Student: A glutamate sits on a loop beside a largely hydrophobic helical surface of our target, a PAS domain S-box protein from Geobacteraceae.

The target sequence is: MNDLNAQNQELERQNQQLLDAYAQLDRALAQYAELYDFAPVGYLTIGEGRRIEKVNLTCCTLLQRDRVVLLGMDFVELVAKQDRPALLDYLERLCCRKDGVECEVTLHNGTPVRLESAVSQQHRECRIVMLDVSRQRQVEGALRESEKRFKTLVEVTSDWVWEVNAEGVYTYASPKVFDLLGYTAEEVVGKTPFDFMPRREADRLLMIFGEFTARQEPFHNVENLNLRKDGREVLLETSGVPIFDADGVFCGFRGIDRDITHRLSRTEEA

The starting nanobody is: QVQLQESGGGLVQAGGSLRLSCAASGNTSSIYWMGWYRQAPGKEREFVAAILTNGLSGYADSVKGRFTISRDNAKNTVYLQMNSLKPEDTAVYYCASGWARYWGQGTQVTVSS

Here is the predicted structure of the unmutated complex.
Amino acid sequence: MNDLNAQNQELERQNQQLLDAYAQLDRALAQYAELYDFAPVGYLTIGEGRRIEKVNLTCCTLLQRDRVVLLGMDFVELVAKQDRPALLDYLERLCCRKDGVECEVTLHNGTPVRLESAVSQQHRECRIVMLDVSRQRQVEGALRESEKRFKTLVEVTSDWVWEVNAEGVYTYASPKVFDLLGYTAEEVVGKTPFDFMPRREADRLLMIFGEFTARQEPFHNVENLNLRKDGREVLLETSGVPIFDADGVFCGFRGIDRDITHRLSRTEEA
Amino acid sequence: QVQLQESGGGLVQAGGSLRLSCAASGNTSSIYWMGWYRQAPGKEREFVAAILTNGLSGYADSVKGRFTISRDNAKNTVYLQMNSLKPEDTAVYYCASGWARYWGQGTQVTVSS
């Protein structure tokens, strides 16, 4: 009677331990599935023949295909044709190299992605992290186009384009400064407008610039006499606007100078 | 952060002289432009004089020939020598740096009779 009770209690204890272990395993599998499928990046594993052996839900979304369709596919076929040579080189490096390999490709569906290798690769399996870089590329592309447009506009204007910081020091000078002053842009950056003026003119402009910077306002058509590197006089007409950072803090001015030296000759004729 | 401290103000009779000082402290390396403004009661603040690190200086017409601005770059200190003072020079005198981005508290100058 007591021995049967003890055996029965031991069997119930063992059965409860087994049920607890199954429940624990089931929770771990559910946690793994959630972490894998809903990670903010795409995961895929390729095996022999570049075939997809594992893929998470995020990666399926990036590739715009169901998991069952992707499994067994040659991964190279999912990349745009023009990028397939780069992908093949990446995959070769991944299989032969142990670290740090990445590439950027456009998927066949047009989505730009960055592929990175996972650290601690298992033998026979290549684990790849796929990141959507669409937003990053849009920002970089917009910046590049803006810079190209600015450079083009600066190159076609006859006016000298410049920027100064809040201390009045040149931080940018377009190449036209060579035509006006005989100095290169590199010689001008780090100096101030007053370094290029006769003493009396610099004295006059100190008051005017003090007022512009105190008001932090646009200014237009400010005539100022300058000396070229060769010592010849040049009369400039300066216009500028204030620069503010994202917090509204004054950062300096940007503007243009126009050569109006011909007005010295006109004044003599009049 | 740049801090500017004026000193040297006070009461003086017409025709007399005063010397104002302004010491810059804090992040003062590379302060290129320093200057003086003044504000009389009920009037707008007006430019008086400015000086650059290389010694270039400029003055308002109302003070030319009477006031002299100078600086000691090692001390980041600017001076305003005010001679032949007139009652019209009575004002609070403000030191400024960074092209009038940074201001001192001001020092009173009063010129009597």

How do they meet?

Tutor: That glutamate, the target's Glu167, contacts the binder's CDR3 loop, while CDR2 lies against the target's Phe194 and Leu206. Every structure and outcome here is computed, with nothing measured. Numbering is sequential along each chain, not by an antibody scheme, so residues numbered above 113 are always the target's.

Student: The first trial is Gly98→Ala in CDR3, where the glycine grazes the target's Ala166 and Glu167. What happens?

Tutor: It scores below the starting design, with no reliable placement on the target. Perhaps the loop needs glycine's flexibility.

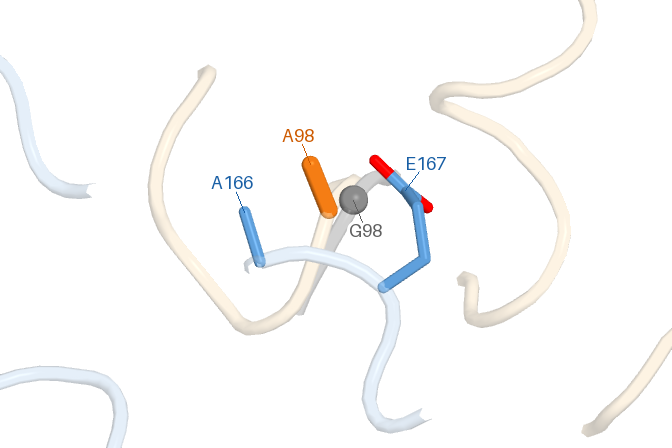
Gly98→Ala near Ala166 and Glu167, with the old side chain gray, the new one orange and target residues blue. These views use one predicted model apiece and draw its polar contacts as dashes; the discussion ignores those that don't recur across predictions.

Student: And Ala100→Leu? That CDR3 alanine rests on the target's Ala214.

Tutor: It underperforms the start in silico, and its pose is uncertain. Leucine may be too bulky there.

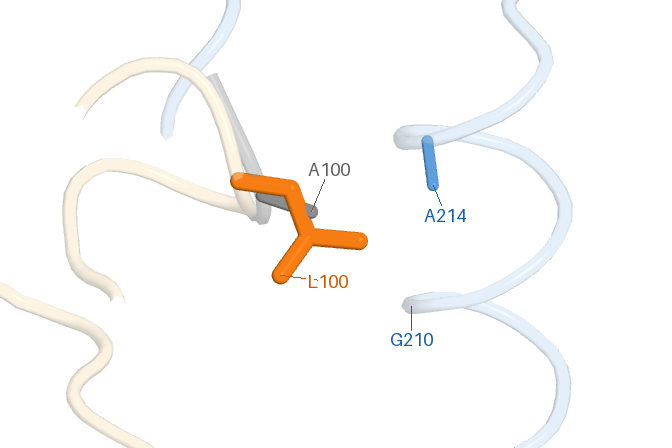
Ala100→Leu beside the target's Gly210 and Ala214.

Student: Arg101 in CDR3 forms a salt bridge with Glu167 and touches Ala166 and Phe250. What about Arg101→Asp?

Tutor: This scores below the start, without a dependable pose. A negative charge near Glu167 plausibly turns attraction into repulsion.

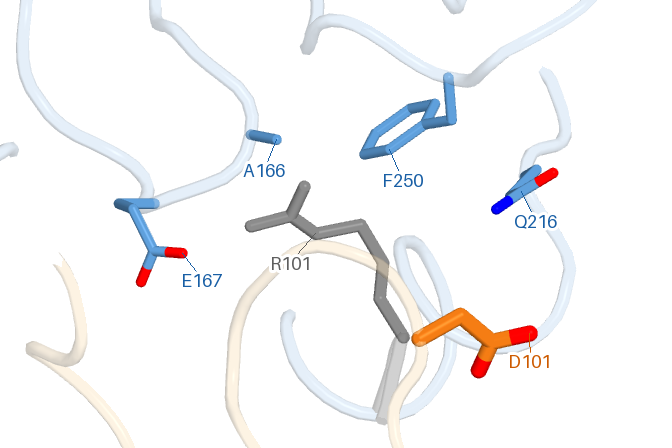
Arg101→Asp laid onto the earlier pose, with the target's Ala166, Glu167 and Phe250.

Student: Next is Ser30→Arg/Tyr32→Thr/Tyr59→Trp. In CDR1, Ser30 brushes Glu167 and Tyr32 hydrogen-bonds to Thr192; in CDR2, Tyr59 skims Met207.

Tutor: It scores about level with the start, which remains the current lead. Thr32 trades the Thr192 contact for a backbone hydrogen bond to Glu167, Arg30 stays peripheral, and Trp59 has no lasting contact. Gains and losses may cancel.

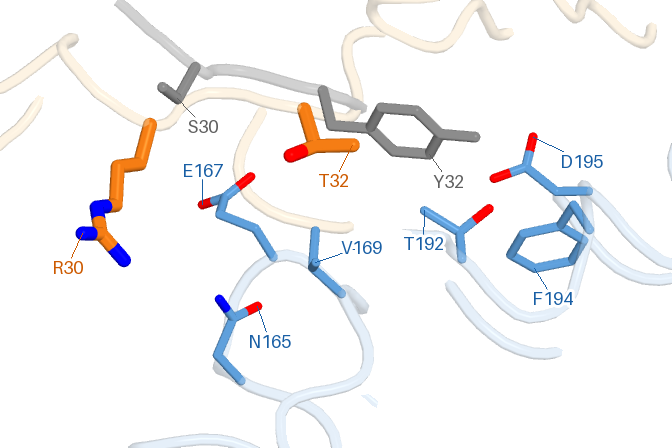
Tyr32→Thr and Ser30→Arg, with target residues including Glu167 and Thr192.

Student: What about Ile31→Leu, at a CDR1 position that hardly reaches Glu167?

Tutor: It outperforms the start in silico and becomes the current lead. Leu31 makes no consistent contact, and the binder's Asn54 loses its hydrogen bond to Asp195, so the contacts don't explain the gain.

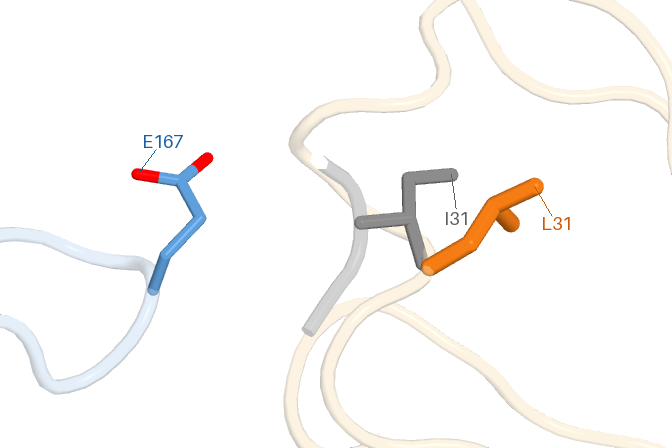
Ile31→Leu near the target's Glu167.

Student: On that background comes Ser29→Asn/Tyr32→Phe/Arg101→Lys. Ser29 in CDR1 grazes Glu167, Tyr32 bonds to Thr192, and Arg101 pairs with Glu167.

Tutor: The trio scores below the current lead and cannot be placed reliably. Losing tyrosine's hydroxyl or arginine's branched, charged tip could matter, but neither is isolated.

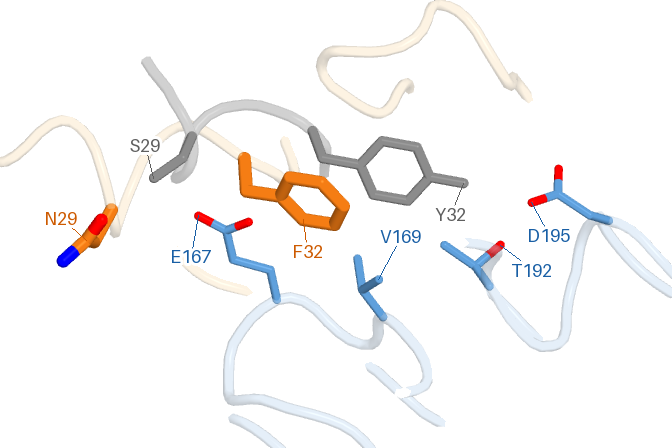
Tyr32→Phe and Ser29→Asn, with target residues including Glu167 and Thr192.

Student: How does Ala100→Ser fare, at the contact with Ala214?

Tutor: It underperforms in silico. Serine still touches Ala214, but the binder's Trp99 loses its backbone hydrogen bond to Thr213, suggesting a shift in the loop.

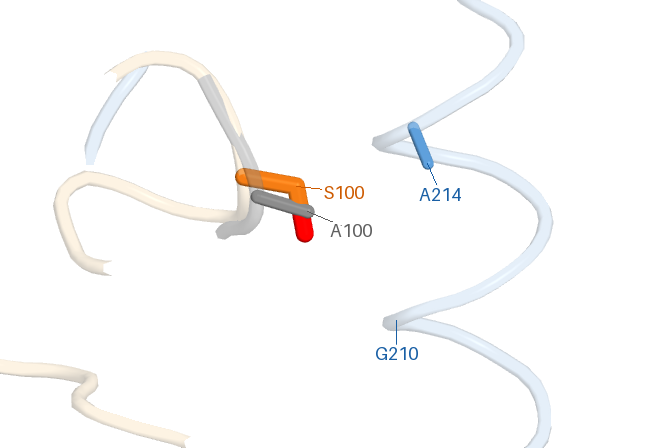
Ala100→Ser beside the target's Gly210 and Ala214.

Student: And Tyr32→Trp alone, replacing the ring that lies against Thr192?

Tutor: That falls far below the current lead, leaving no trustworthy pose. The larger ring probably does not fit.

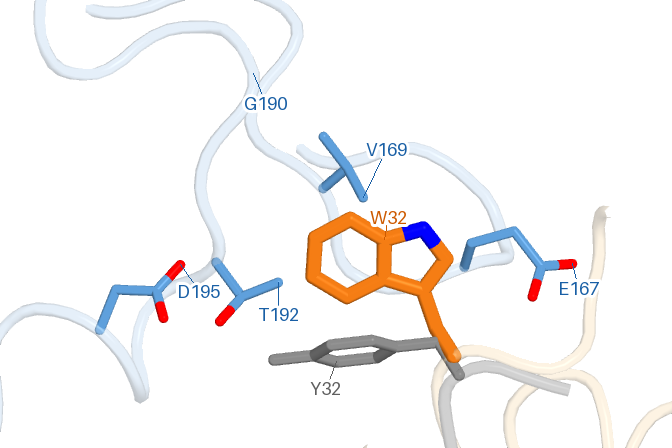
Tyr32→Trp among the target's Glu167, Val169, Thr192 and Asp195.

Student: Leu52 in CDR2 nestles against Phe194 and Leu206. What does Leu52→Phe do?

Tutor: It scores below the current lead, and its placement is unclear. Both side chains are hydrophobic, so shape may be what matters.

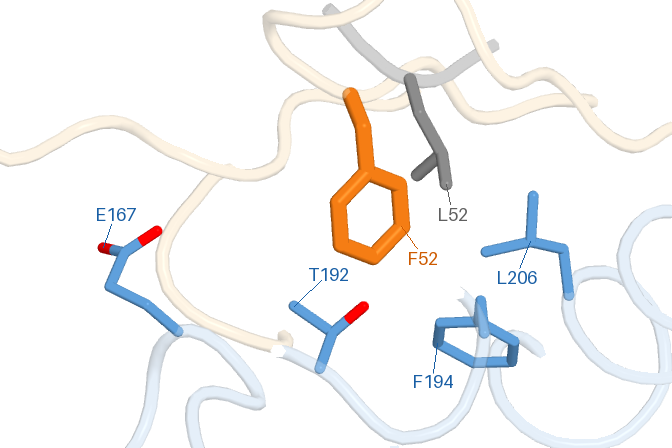
Leu52→Phe, with target residues including Phe194 and Leu206.

Student: Tyr32→His/Leu52→Trp/Arg101→Ile changes the Thr192 contact, that hydrophobic contact and the Glu167 salt bridge together. The result?

Tutor: It underperforms by a wide margin in silico, with no convincing pose. Crowding and lost polar bonds are both plausible, but their effects cannot be separated.

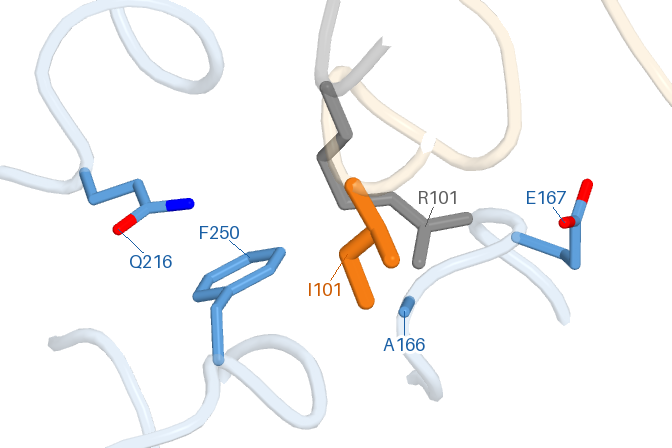
Arg101→Ile near the target's Ala166, Glu167, Gln216 and Phe250.

Student: What of Ser29→Tyr? The serine only brushes Glu167.

Tutor: It scores far below the current lead and has no settled pose. So faint an original contact doesn't explain so large a drop.

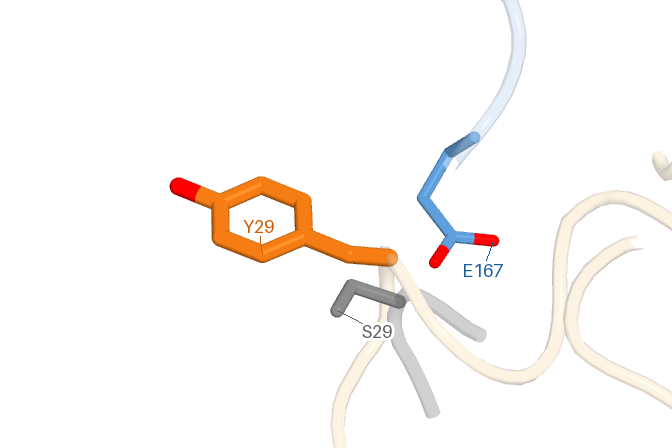
Ser29→Tyr near the target's Glu167.

Student: Next is Trp99→Met in CDR3. The tryptophan touches Glu167, Phe194, Leu206, Phe209 and Thr213, with hydrogen bonds to Thr213 and the backbone of Glu167.

Tutor: It scores above the current lead and replaces it. Met99 makes a backbone-to-backbone hydrogen bond with Ala166 and lies against Ala166, Glu167, Thr213 and Phe253. The backbones of the binder's Tyr32 and Trp33 now bond to Glu167, and its framework Tyr37 bonds to Thr213. Gone are the Tyr32 bond to Thr192, the Ala100 contact with Ala214 and the Arg101 salt bridge. The slimmer, flexible side chain seems to let the whole interface resettle.

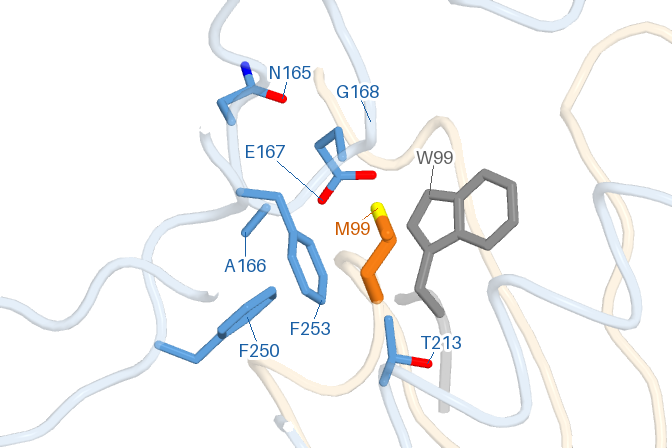
Trp99→Met, with target residues including Ala166, Glu167, Thr213 and Phe253.

Student: Besides bonding to Glu167, Trp33 in CDR1 now covers Phe194, Leu206, Phe209 and Gly210. What about Trp33→Val?

Tutor: It underperforms heavily in silico, and no reliable pose emerges. Valine is probably too small to cover that hydrophobic surface.

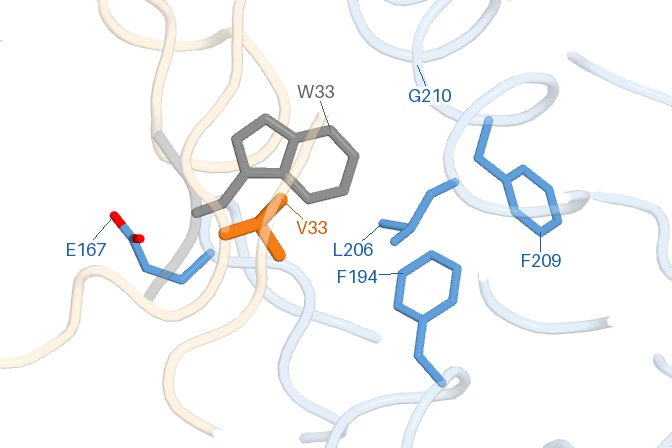
Trp33→Val against the target's Glu167, Phe194, Leu206, Phe209 and Gly210.

Student: And Tyr32→Asn? The tyrosine currently leans on Thr192 while its backbone bonds to Glu167.

Tutor: This outperforms the current lead in silico and is carried forward. Asn32 keeps that backbone bond and adds a hydrogen bond to Glu167's own backbone. A short amide apparently suits this loop better than a ring does.

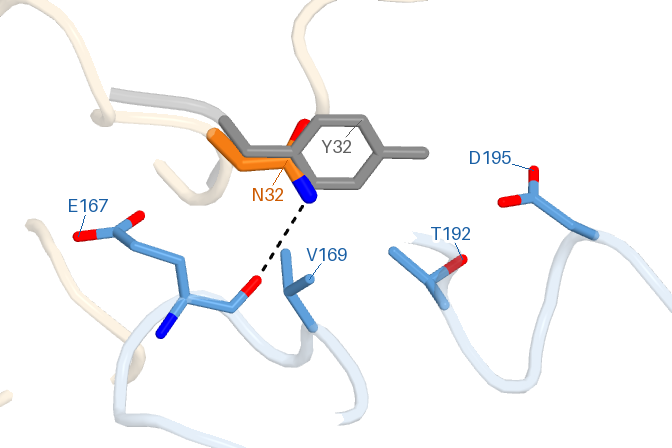
Tyr32→Asn among the target's Glu167, Val169, Thr192 and Asp195.

Student: Ala100→Ser returns, with the alanine now touching Thr213 and bonding through its backbone to Gln216. How does it do here?

Tutor: It roughly ties, so alanine stays. Serine hydrogen-bonds to Gln216 and the backbone of Thr213, perhaps just repaying the cost of taking its hydroxyl out of water. The same mutation can fare differently once its surroundings change.

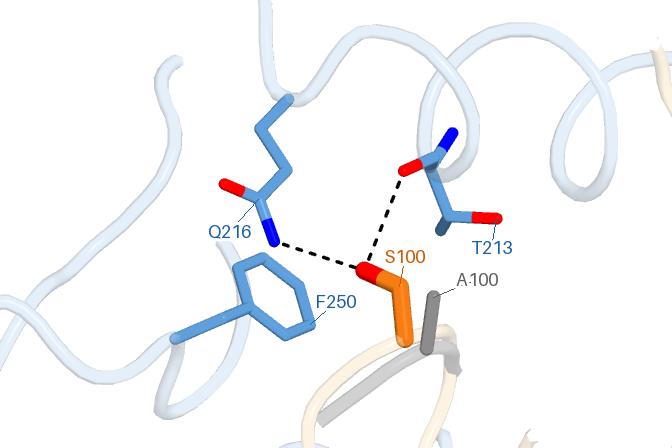
Ala100→Ser beside the target's Thr213, Gln216 and Phe250.

Student: Then Ser30→Gly/Leu31→Ile/Ala100→Gly? Ser30 and Leu31 skim Glu167, and Ala100 meets Thr213 and Gln216.

Tutor: Together they score above the current lead and are kept. Gly100 retains the Gln216 bond but leaves Thr213, while the binder's Tyr37 settles against Thr213 and loses a bond to Gly210's backbone. Positions 30 and 31 stay peripheral. Removing alanine's methyl may make room, though no single mutation can be credited.

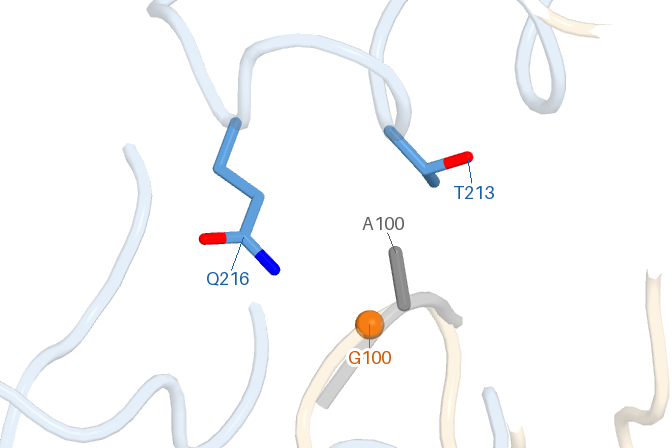
Ala100→Gly beside the target's Thr213 and Gln216.

Student: What about Leu52→Gly/Leu56→Pro/Ser97→Lys? Both CDR2 leucines touch Phe194 and Leu206, Leu56 also reaches Arg199 and Ala202, and Ser97 in CDR3 grazes Glu167.

Tutor: It scores far below the current lead. Lys97 gains a salt bridge to Glu167, and the binder's Trp33 and Ala50 pick up Phe194 and Leu206, respectively. However, positions 52 and 56 lose steady contact, and Asn32 and Trp33 lose their hydrogen bonds to Glu167. Those losses likely outweigh the gains.

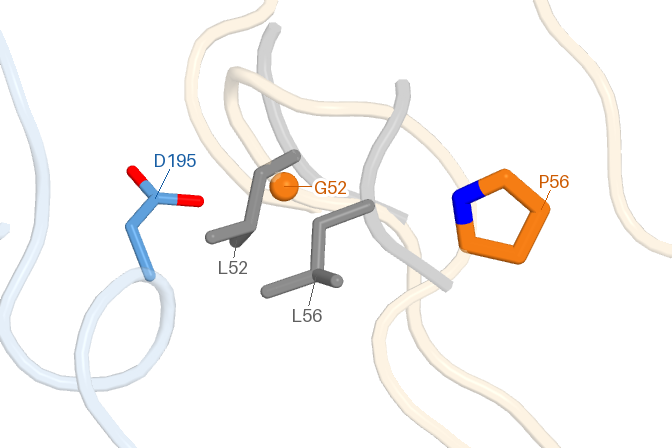
Leu56→Pro and Leu52→Gly near the target's Asp195, with the old binder laid onto the new pose.

Student: Which design is best overall?

Tutor: The one carrying Ser30→Gly/Tyr32→Asn/Trp99→Met/Ala100→Gly, with position 31 back to isoleucine. It far outperforms the start in silico, and its interface is predicted with confidence.

Its sequence is: QVQLQESGGGLVQAGGSLRLSCAASGNTSGINWMGWYRQAPGKEREFVAAILTNGLSGYADSVKGRFTISRDNAKNTVYLQMNSLKPEDTAVYYCASGMGRYWGQGTQVTVSS

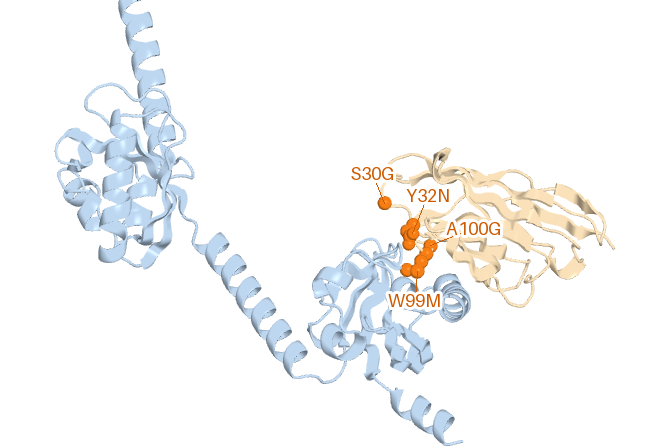
The final complex, with the target pale blue, the binder pale orange and side chains that differ from the start as orange spheres.

Student: So what does this target want from a binder?

Tutor: The predictions favor surrounding the target's Glu167 with hydrogen bonds, from the backbones of the binder's Asn32, Trp33 and Gly98 and from the short amide at 32. They favor tryptophan at 33 and leucines at 52 and 56 over the hydrophobic patch around Phe194 and Leu206.

In CDR3, they favor a flexible methionine at 99 reaching Phe250 and Phe253, small residues on either side, and Arg101, which ends up bonding to Phe250's backbone. The framework also contributes in the model: Tyr37 meets Thr213, Phe47 covers Met207, and Glu44 and Arg45 engage Arg215.

They disfavor tyrosine at 29, larger rings at 32, aromatics at 52, valine at 33, added bulk at 98 or 100, and aspartate at 101. Nor do they favor a new salt bridge that comes at the expense of the hydrophobic contacts and the backbone bonds to Glu167.